Target, the photosystem II reaction center Psb28 protein of Gloeothece citriformis: MAQIQFARGLVEDAIPTIRLTRSRTGDSGTATFYFESPNIFADEQTQEVTGMYLIDSEGEIVSREVKGKFINGKPHAIEAILIMNSPDEWERFMRFMERYAQEHGLEFTKA

Starting design, an 81-residue minibinder: EFEFRKGPPLTLEQIRALLRNSPKFREHYDKFRRAARQGVSKSYLKFMVLEAIFDTDDPEEQEALANLLNVLLFFKSLEIQ

Computed backbone of the complex, before any changes:
């Protein structure tokens, strides 16, 4: 089981695209998550975004690099960035991604 | 320019076709299958495949490695008939 939350306790049901890049020097990697129409932005929702929490059976991975995207003054998307600075962080992220991709039908493909 | 996104999962028949028709895919598949048989964990194999994707500028090699990563994500092992 794997899930994403933007406020603790609120499971995010929107399925993101997740782009993986590596710095030119090769010393860090980045996963850029893009969520269109996430349920954290539903009109009845009162909780505010406090971060991105990637949660599975091993625990959680946290990013505080979360930005709202607006159209006509209204939030419509979230862009969140996870930075990985070691092989261990990449392996942990990939274990989460295996679980999340299997559960939600994500494939790794050319953009 | 690779990403995870919603899409149809790679099927067993598609994997078999890649093994028959793509020398680059077969080469990498066999290499990583040998590593798995020697005890390299599935978690570390996925990392190695990602690093290989980032290390090459050859689009055909990138695509073969991306297909291999999808096998590692959706199948229990690289022991496919």
């Amino acid at each position: 089981m794997a899930q994403i939350q933007f406020a603790r306790g609120l499971v995010e049901d929107a399925i993101p695209t997740i782009r993986l890049t590596r710095s030119r020097t090769g010393d860090s990697g980045t996963a850029t998550f893009y969520f269109e129409s996430p349920n954290i932005f539903a009109d009845e929702q009162t909780q505010e975004v406090t971060g991105m929490y990637l949660i599975d059976s091993e625990g959680e991975i946290v990013s505080r690099e979360v930005k709202g995207k607006f159209i006509n003054g209204k939030p419509h998307a979230i862009e969140a960035i996870l930075i990985m600075n070691s092989p261990d962080e990449w392996e942990r992220f990939m274990r989460f991604m295996e679980r999340y991709a299997q559960e939600h039908g994500l494939e790794f493909t050319k953009a | 320019e690779f990403e995870f996104r919603k899409g149809p999962p790679l099927t067993l028949e598609q994997i078999r076709a890649l093994l028959r028709n793509s020398p680059k895919f077969r080469e990498h598949y066999d290499k990583f299958r040998r590593a798995a048989r020697q005890g390299v964990s599935k978690s570390y194999l996925k990392f190695m495949v990602l690093e290989a994707i980032f290390d090459t500028d050859d689009p055909e090699e990138q695509e073969a490695l991306a297909n291999l990563l999808n096998v590692l994500l959706f199948f229990k092992s690289l022991e496919i008939q």

The site comprised two target strands, T17–R22 and L106–K110, and a helix face spanning P87–H104. The binder's first strand paired with both target strands, while its third and fourth helices covered a hydrophobic patch around target L20, W90, M94 and F108. All structures and outcomes here were predicted by a model, not measured in experiments.

The first design carried L50→M/F54→N in the third helix. L50 had touched target L20, W90, M94 and F108, and F54 had lain against target L20, T21 and R22. The predicted effect on binding was judged slightly unfavorable. M50 kept only M94 and F108, while N54 touched R22 and hydrogen-bonded to the backbone of target S23 and R24, perhaps offsetting some lost packing.

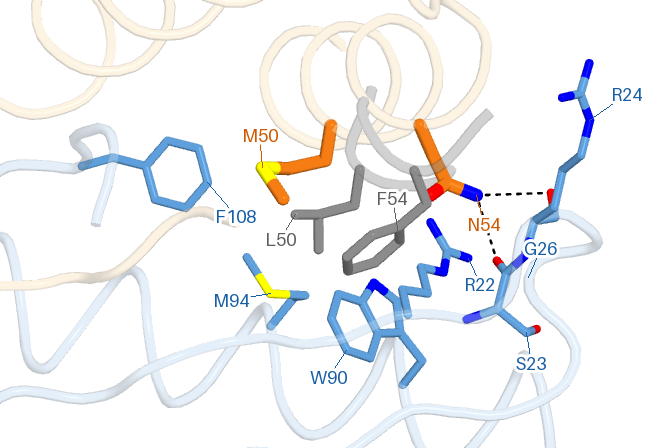
L50→M/F54→N near target R22, W90, M94 and F108, with old side chains gray, new ones orange and target residues blue. Each close-up shows one of several predicted models, with close polar atoms joined by dashes; the description keeps to bonds found in a majority of the models.

S43→K replaced a third-helix serine that hydrogen-bonded to target E91 and R95. Its computed effect on binding was detrimental. K43 found no lasting partner, suggesting that a short hydroxyl suited this spot better than a long, positive side chain.

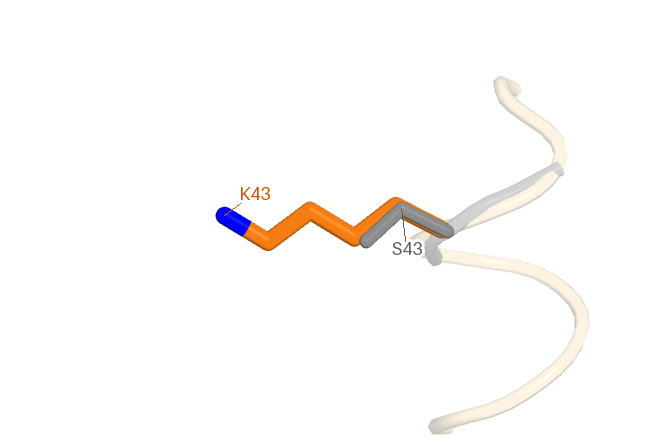
S43→K, with the old binder overlaid on the new pose and no target residue close enough to draw.

F54→Y/D55→Q changed the ring lying on target L20–R22 and the aspartate salt-bridged to R22. Adding the pair was expected to make binding weaker. Y54 hydrogen-bonded to the L20 backbone and reached target W90 and F108 but left T21, and Q55 lost the bridge. Either mutation could have contributed.

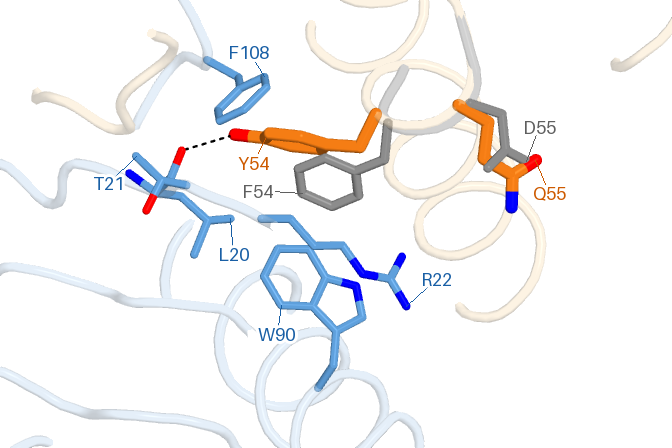
F54→Y/D55→Q near target L20, R22 and W90, with the old binder overlaid on the new pose.

In R5→K/H28→E, strand residue R5 had paired with the backbone of target E107 and rested on T109, while H28, in the second helix, had no regular target contact. The modelled complex was about as stable as before. K5 kept both interactions and E28 gained none, so lysine appeared an adequate substitute. The start remained the running best.

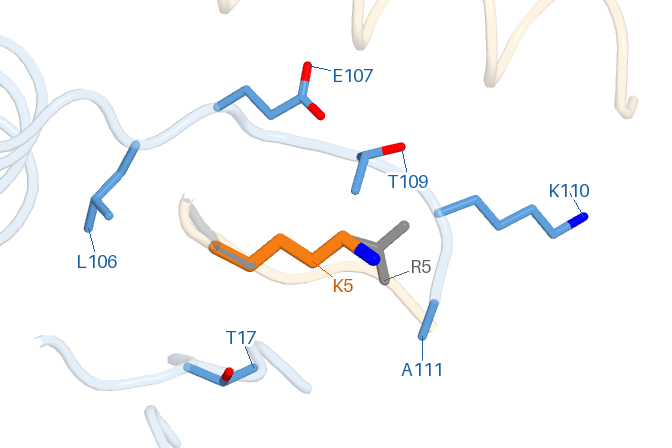
R5→K beside target E107 and T109.

R5→Y put a ring at that same position beside target E107 and T109. The prediction for binding came out strongly unfavorable. The binder could not be placed reliably, leaving no contacts to explain why, though the position may prefer a flexible, positive side chain.

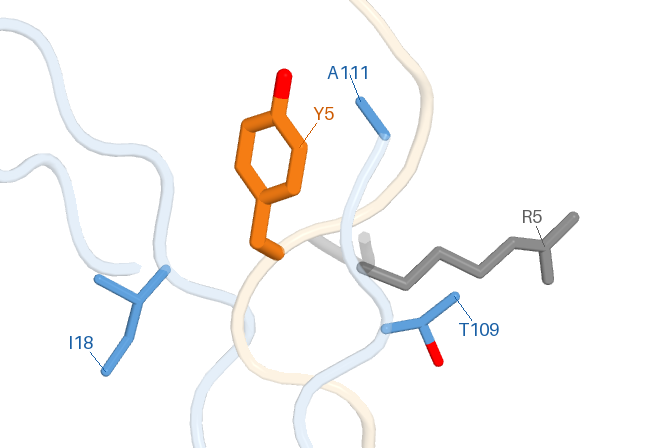
R5→Y near target I18, T109 and A111, with the old binder overlaid on the new pose.

F2→G removed a strand side chain that lay across target F108, T109 and K110. The predicted effect on binding was highly detrimental. G2 kept the backbone hydrogen bond to target L20 but none of the packing, and glycine's flexibility may also have loosened the strand.

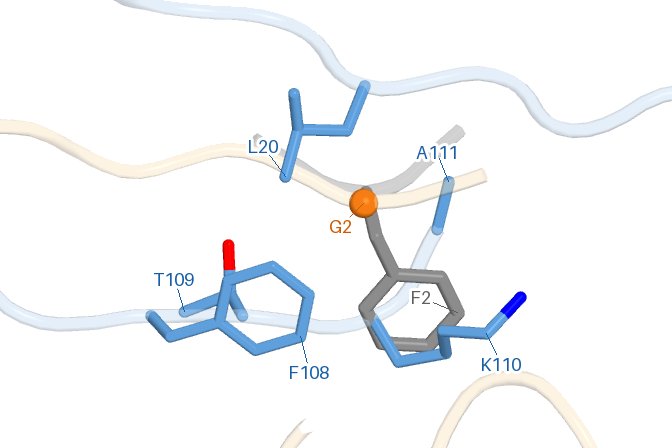
F2→G beside target L20, F108, T109 and K110.

F54→Y, this time alone, added a hydroxyl to the ring on target L20, T21 and R22. It was expected to make binding weaker. Y54 again traded T21 for a hydrogen bond to the L20 backbone, and touched target W90, M94 and F108. Binder F4 lost L20 in both Y54 designs, suggesting that the tyrosine disturbed nearby packing.

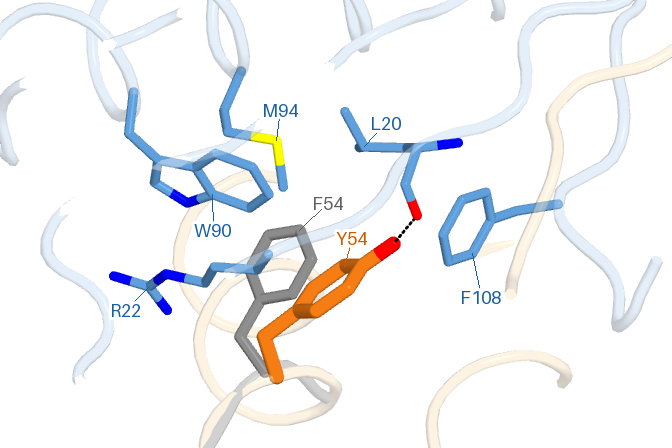
F54→Y among target L20, R22, W90, M94 and F108, with the old binder overlaid on the new pose.

N70→I replaced a fourth-helix asparagine that touched target F108 and hydrogen-bonded to its backbone. The mutation was predicted to weaken the complex greatly. I70 touched target E107 and F108 but could not supply the hydrogen bond, probably leaving a covered backbone group without a partner.

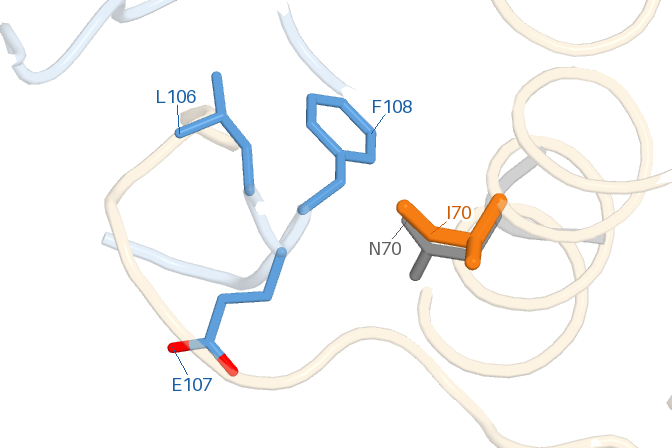
N70→I beside target L106, E107 and F108.

E1→G/E51→M removed two glutamates: terminal E1 had made a backbone hydrogen bond with target A111, and third-helix E51 a salt bridge with target R22. The call on predicted binding was favorable, and this became the running best. G1 kept its bond, while M51 settled against R22 and target W90. Extra hydrophobic coverage plausibly helped, although neither mutation was made alone.

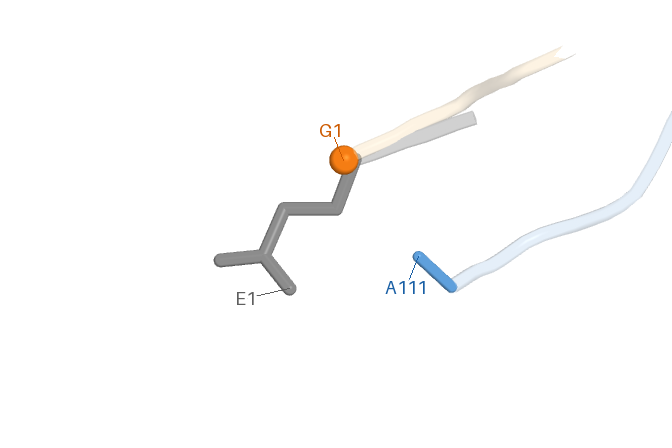
E1→G beside target A111.

F4→M changed the strand residue nestled among target I18, L20, M94, M97 and F108. Its modelled effect on binding was severely detrimental. M4 kept the backbone pairing but exchanged packing against I18, L20 and M94 for target L106 and E107. The pocket probably needed a broad, rigid ring.

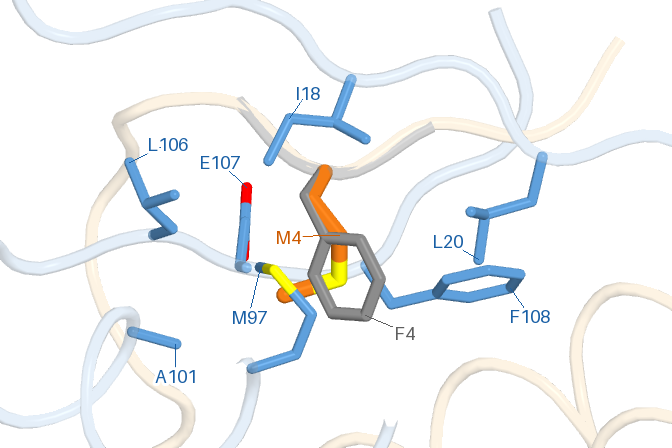
F4→M among target I18, L20, M97, L106 and F108.

F54→A cut the ring over target L20–R22 back to a methyl group. Binding was expected to become weaker. A54 only grazed target R22 and R24, and binder M51 and I53 lost target W90 and F108 respectively, so the ring may also have positioned its neighbors.

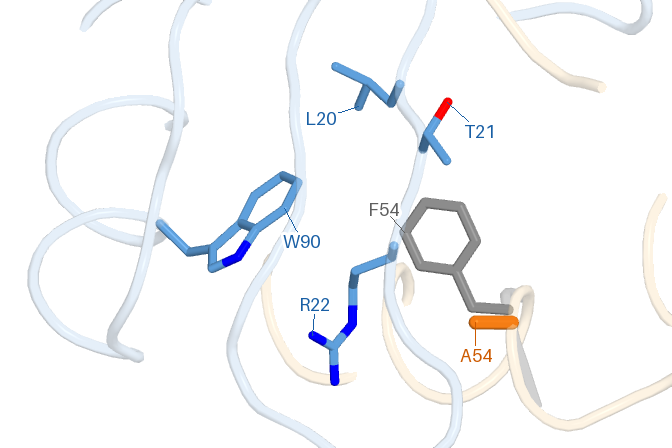
F54→A near target L20, T21, R22 and W90.

F54→Q offered the same target stretch, L20–R22, a polar amide. It was predicted to weaken the complex sharply. Q54 touched only R22, and binder F2 lost its backbone bond to L20. Glutamine apparently gave up the packing without the compensating hydrogen bonds that asparagine had found.

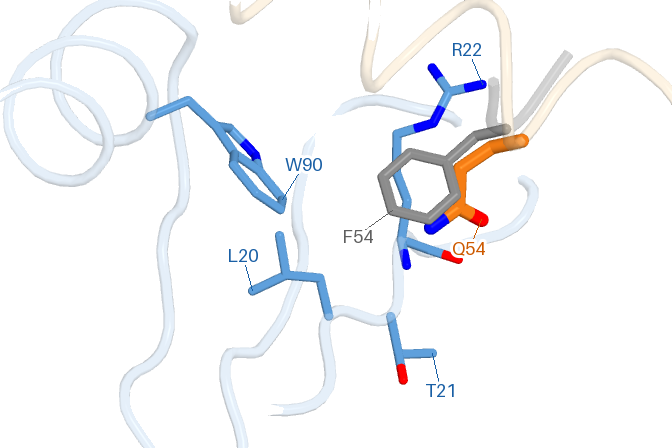
F54→Q near target L20, T21, R22 and W90.

Y44→R replaced a third-helix tyrosine that leaned on target E91. The computed verdict on binding was favorable, and R44 joined the running best. It preserved the contact and added a salt bridge to E91. With nothing changing elsewhere, charge pairing was the likely reason.

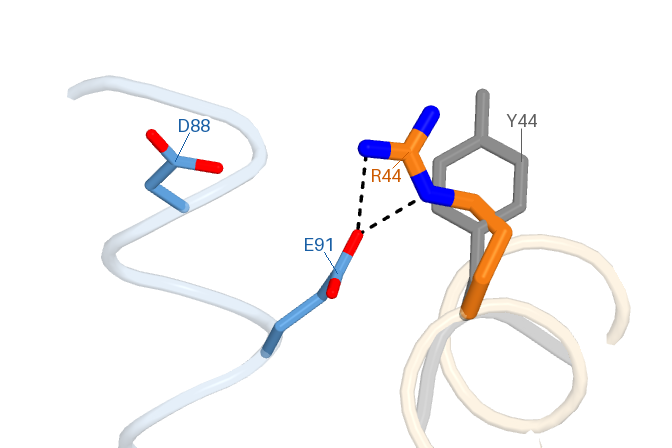
Y44→R near target D88 and E91.

S22→D/I53→A altered a binder loop serine with no lasting target contact and a third-helix isoleucine touching target F108. The predicted effect on binding was neutral, and the pair was not kept. Neither new residue engaged the target, suggesting that the I53 contact was dispensable, unless other shifts made up for it.

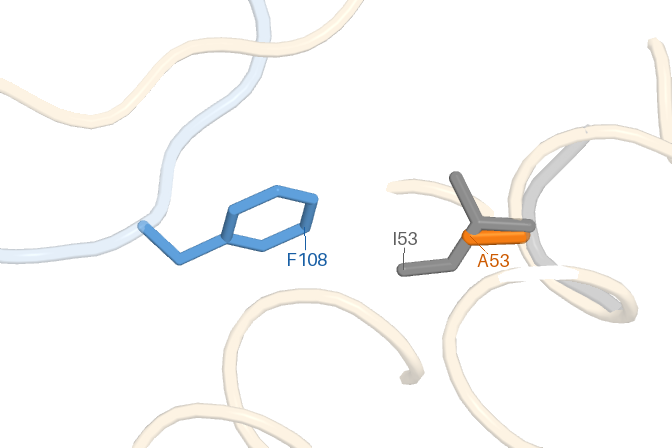
I53→A beside target F108.

R44→Y/M51→E restored two starting residues, where R44 had bridged to target E91 and M51 had touched target R22 and W90. The pair was expected to make binding weaker. Y44 lost the bridge, and E51 regained its own to R22 but left W90. This fitted the earlier gains without isolating the share of M51.

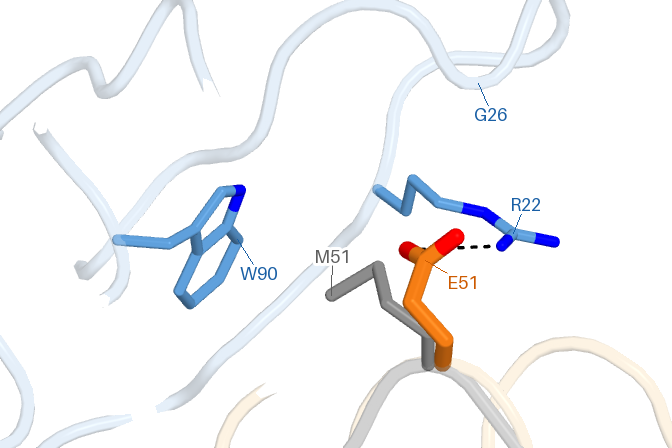
M51→E near target R22 and W90.

F54→W/L69→N enlarged the ring on target L20–R22 and put an amide where a fourth-helix leucine had touched target M94 and F108. The complex was predicted to be far weaker. No trustworthy binding arrangement emerged, so crowding by tryptophan and burial of a polar group remained only possible explanations.

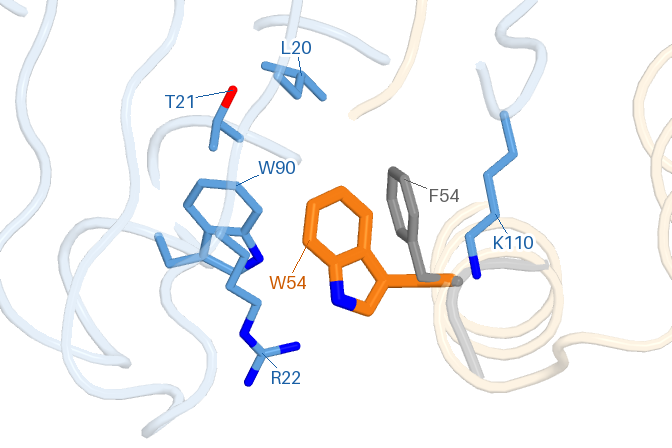
F54→W near target L20, R22 and W90, with the old binder overlaid on the new pose.

In K46→H/Q62→Y, third-helix K46 had rested on target M94 and salt-bridged to E98, while Q62 had only brushed target K110. The forecast for binding was unfavorable. H46 touched M94 and E98 without the bridge, Y62 held no contact, and binder L69 lost M94. Histidine may have fitted poorly, but the two mutations were not separated.

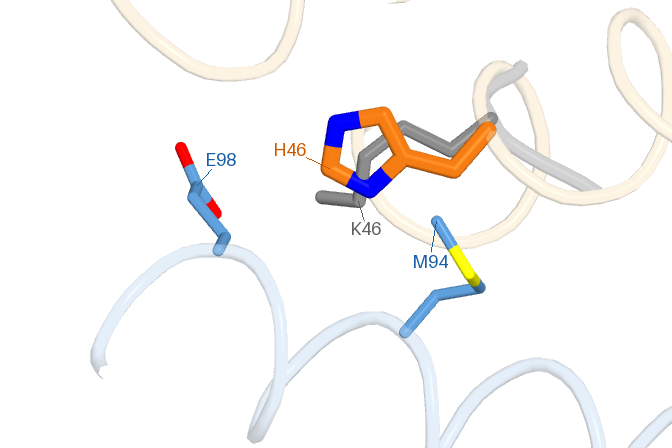
K46→H beside target M94 and E98.

K46→M/F74→Y changed that lysine on target M94 and E98, plus a fourth-helix ring against target A101, Q102 and L106. The modelled effect on binding was favorable, making this the running best. M46 lay against M94 and E98, while Y74 kept the ring's contacts and hydrogen-bonded to the backbone of A101 and L106. Either could have helped, and the salt bridge from position 46 appeared unnecessary.

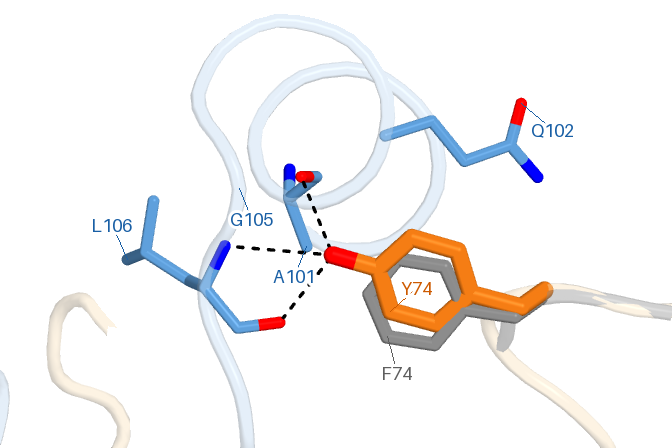
F74→Y beside target A101, Q102 and L106.

The best design overall carried E1→G/Y44→R/K46→M/E51→M/F74→Y and was predicted to bind far better than the start, with a confidently modelled interface: GFEFRKGPPLTLEQIRALLRNSPKFREHYDKFRRAARQGVSKSRLMFMVLMAIFDTDDPEEQEALANLLNVLLYFKSLEIQ

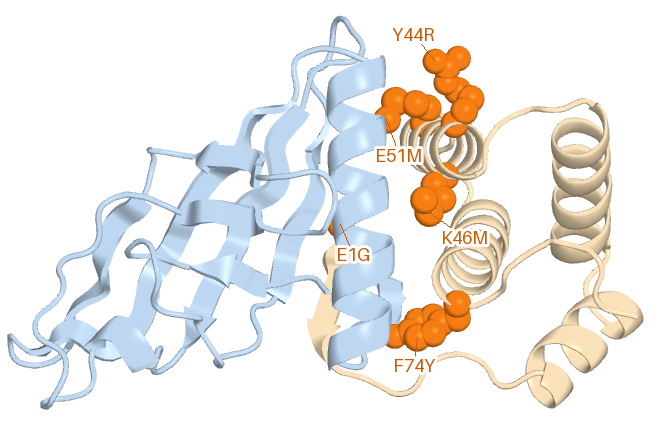
The whole final complex, with the target pale blue, the binder pale orange and the mutated side chains as orange spheres.

The predictions favored a binder strand paired with both target strands, with phenylalanine at positions 2 and 4 and arginine or lysine at 5. On the binder's helices, they favored phenylalanine at 54 over every replacement tried, serine at 43 for target E91 and R95, and asparagine at 70 for the target F108 backbone. Arginine at 44, facing target E91, was the one isolated gain. Methionines at 46 and 51 and tyrosine at 74 were each favored as part of a pair, and leucines at 50 and 69 stayed on the hydrophobic patch. The predictions went most strongly against removing the rings at 2 or 4, placing tyrosine at 5, glutamine at 54 or isoleucine at 70, and combining tryptophan at 54 with asparagine at 69.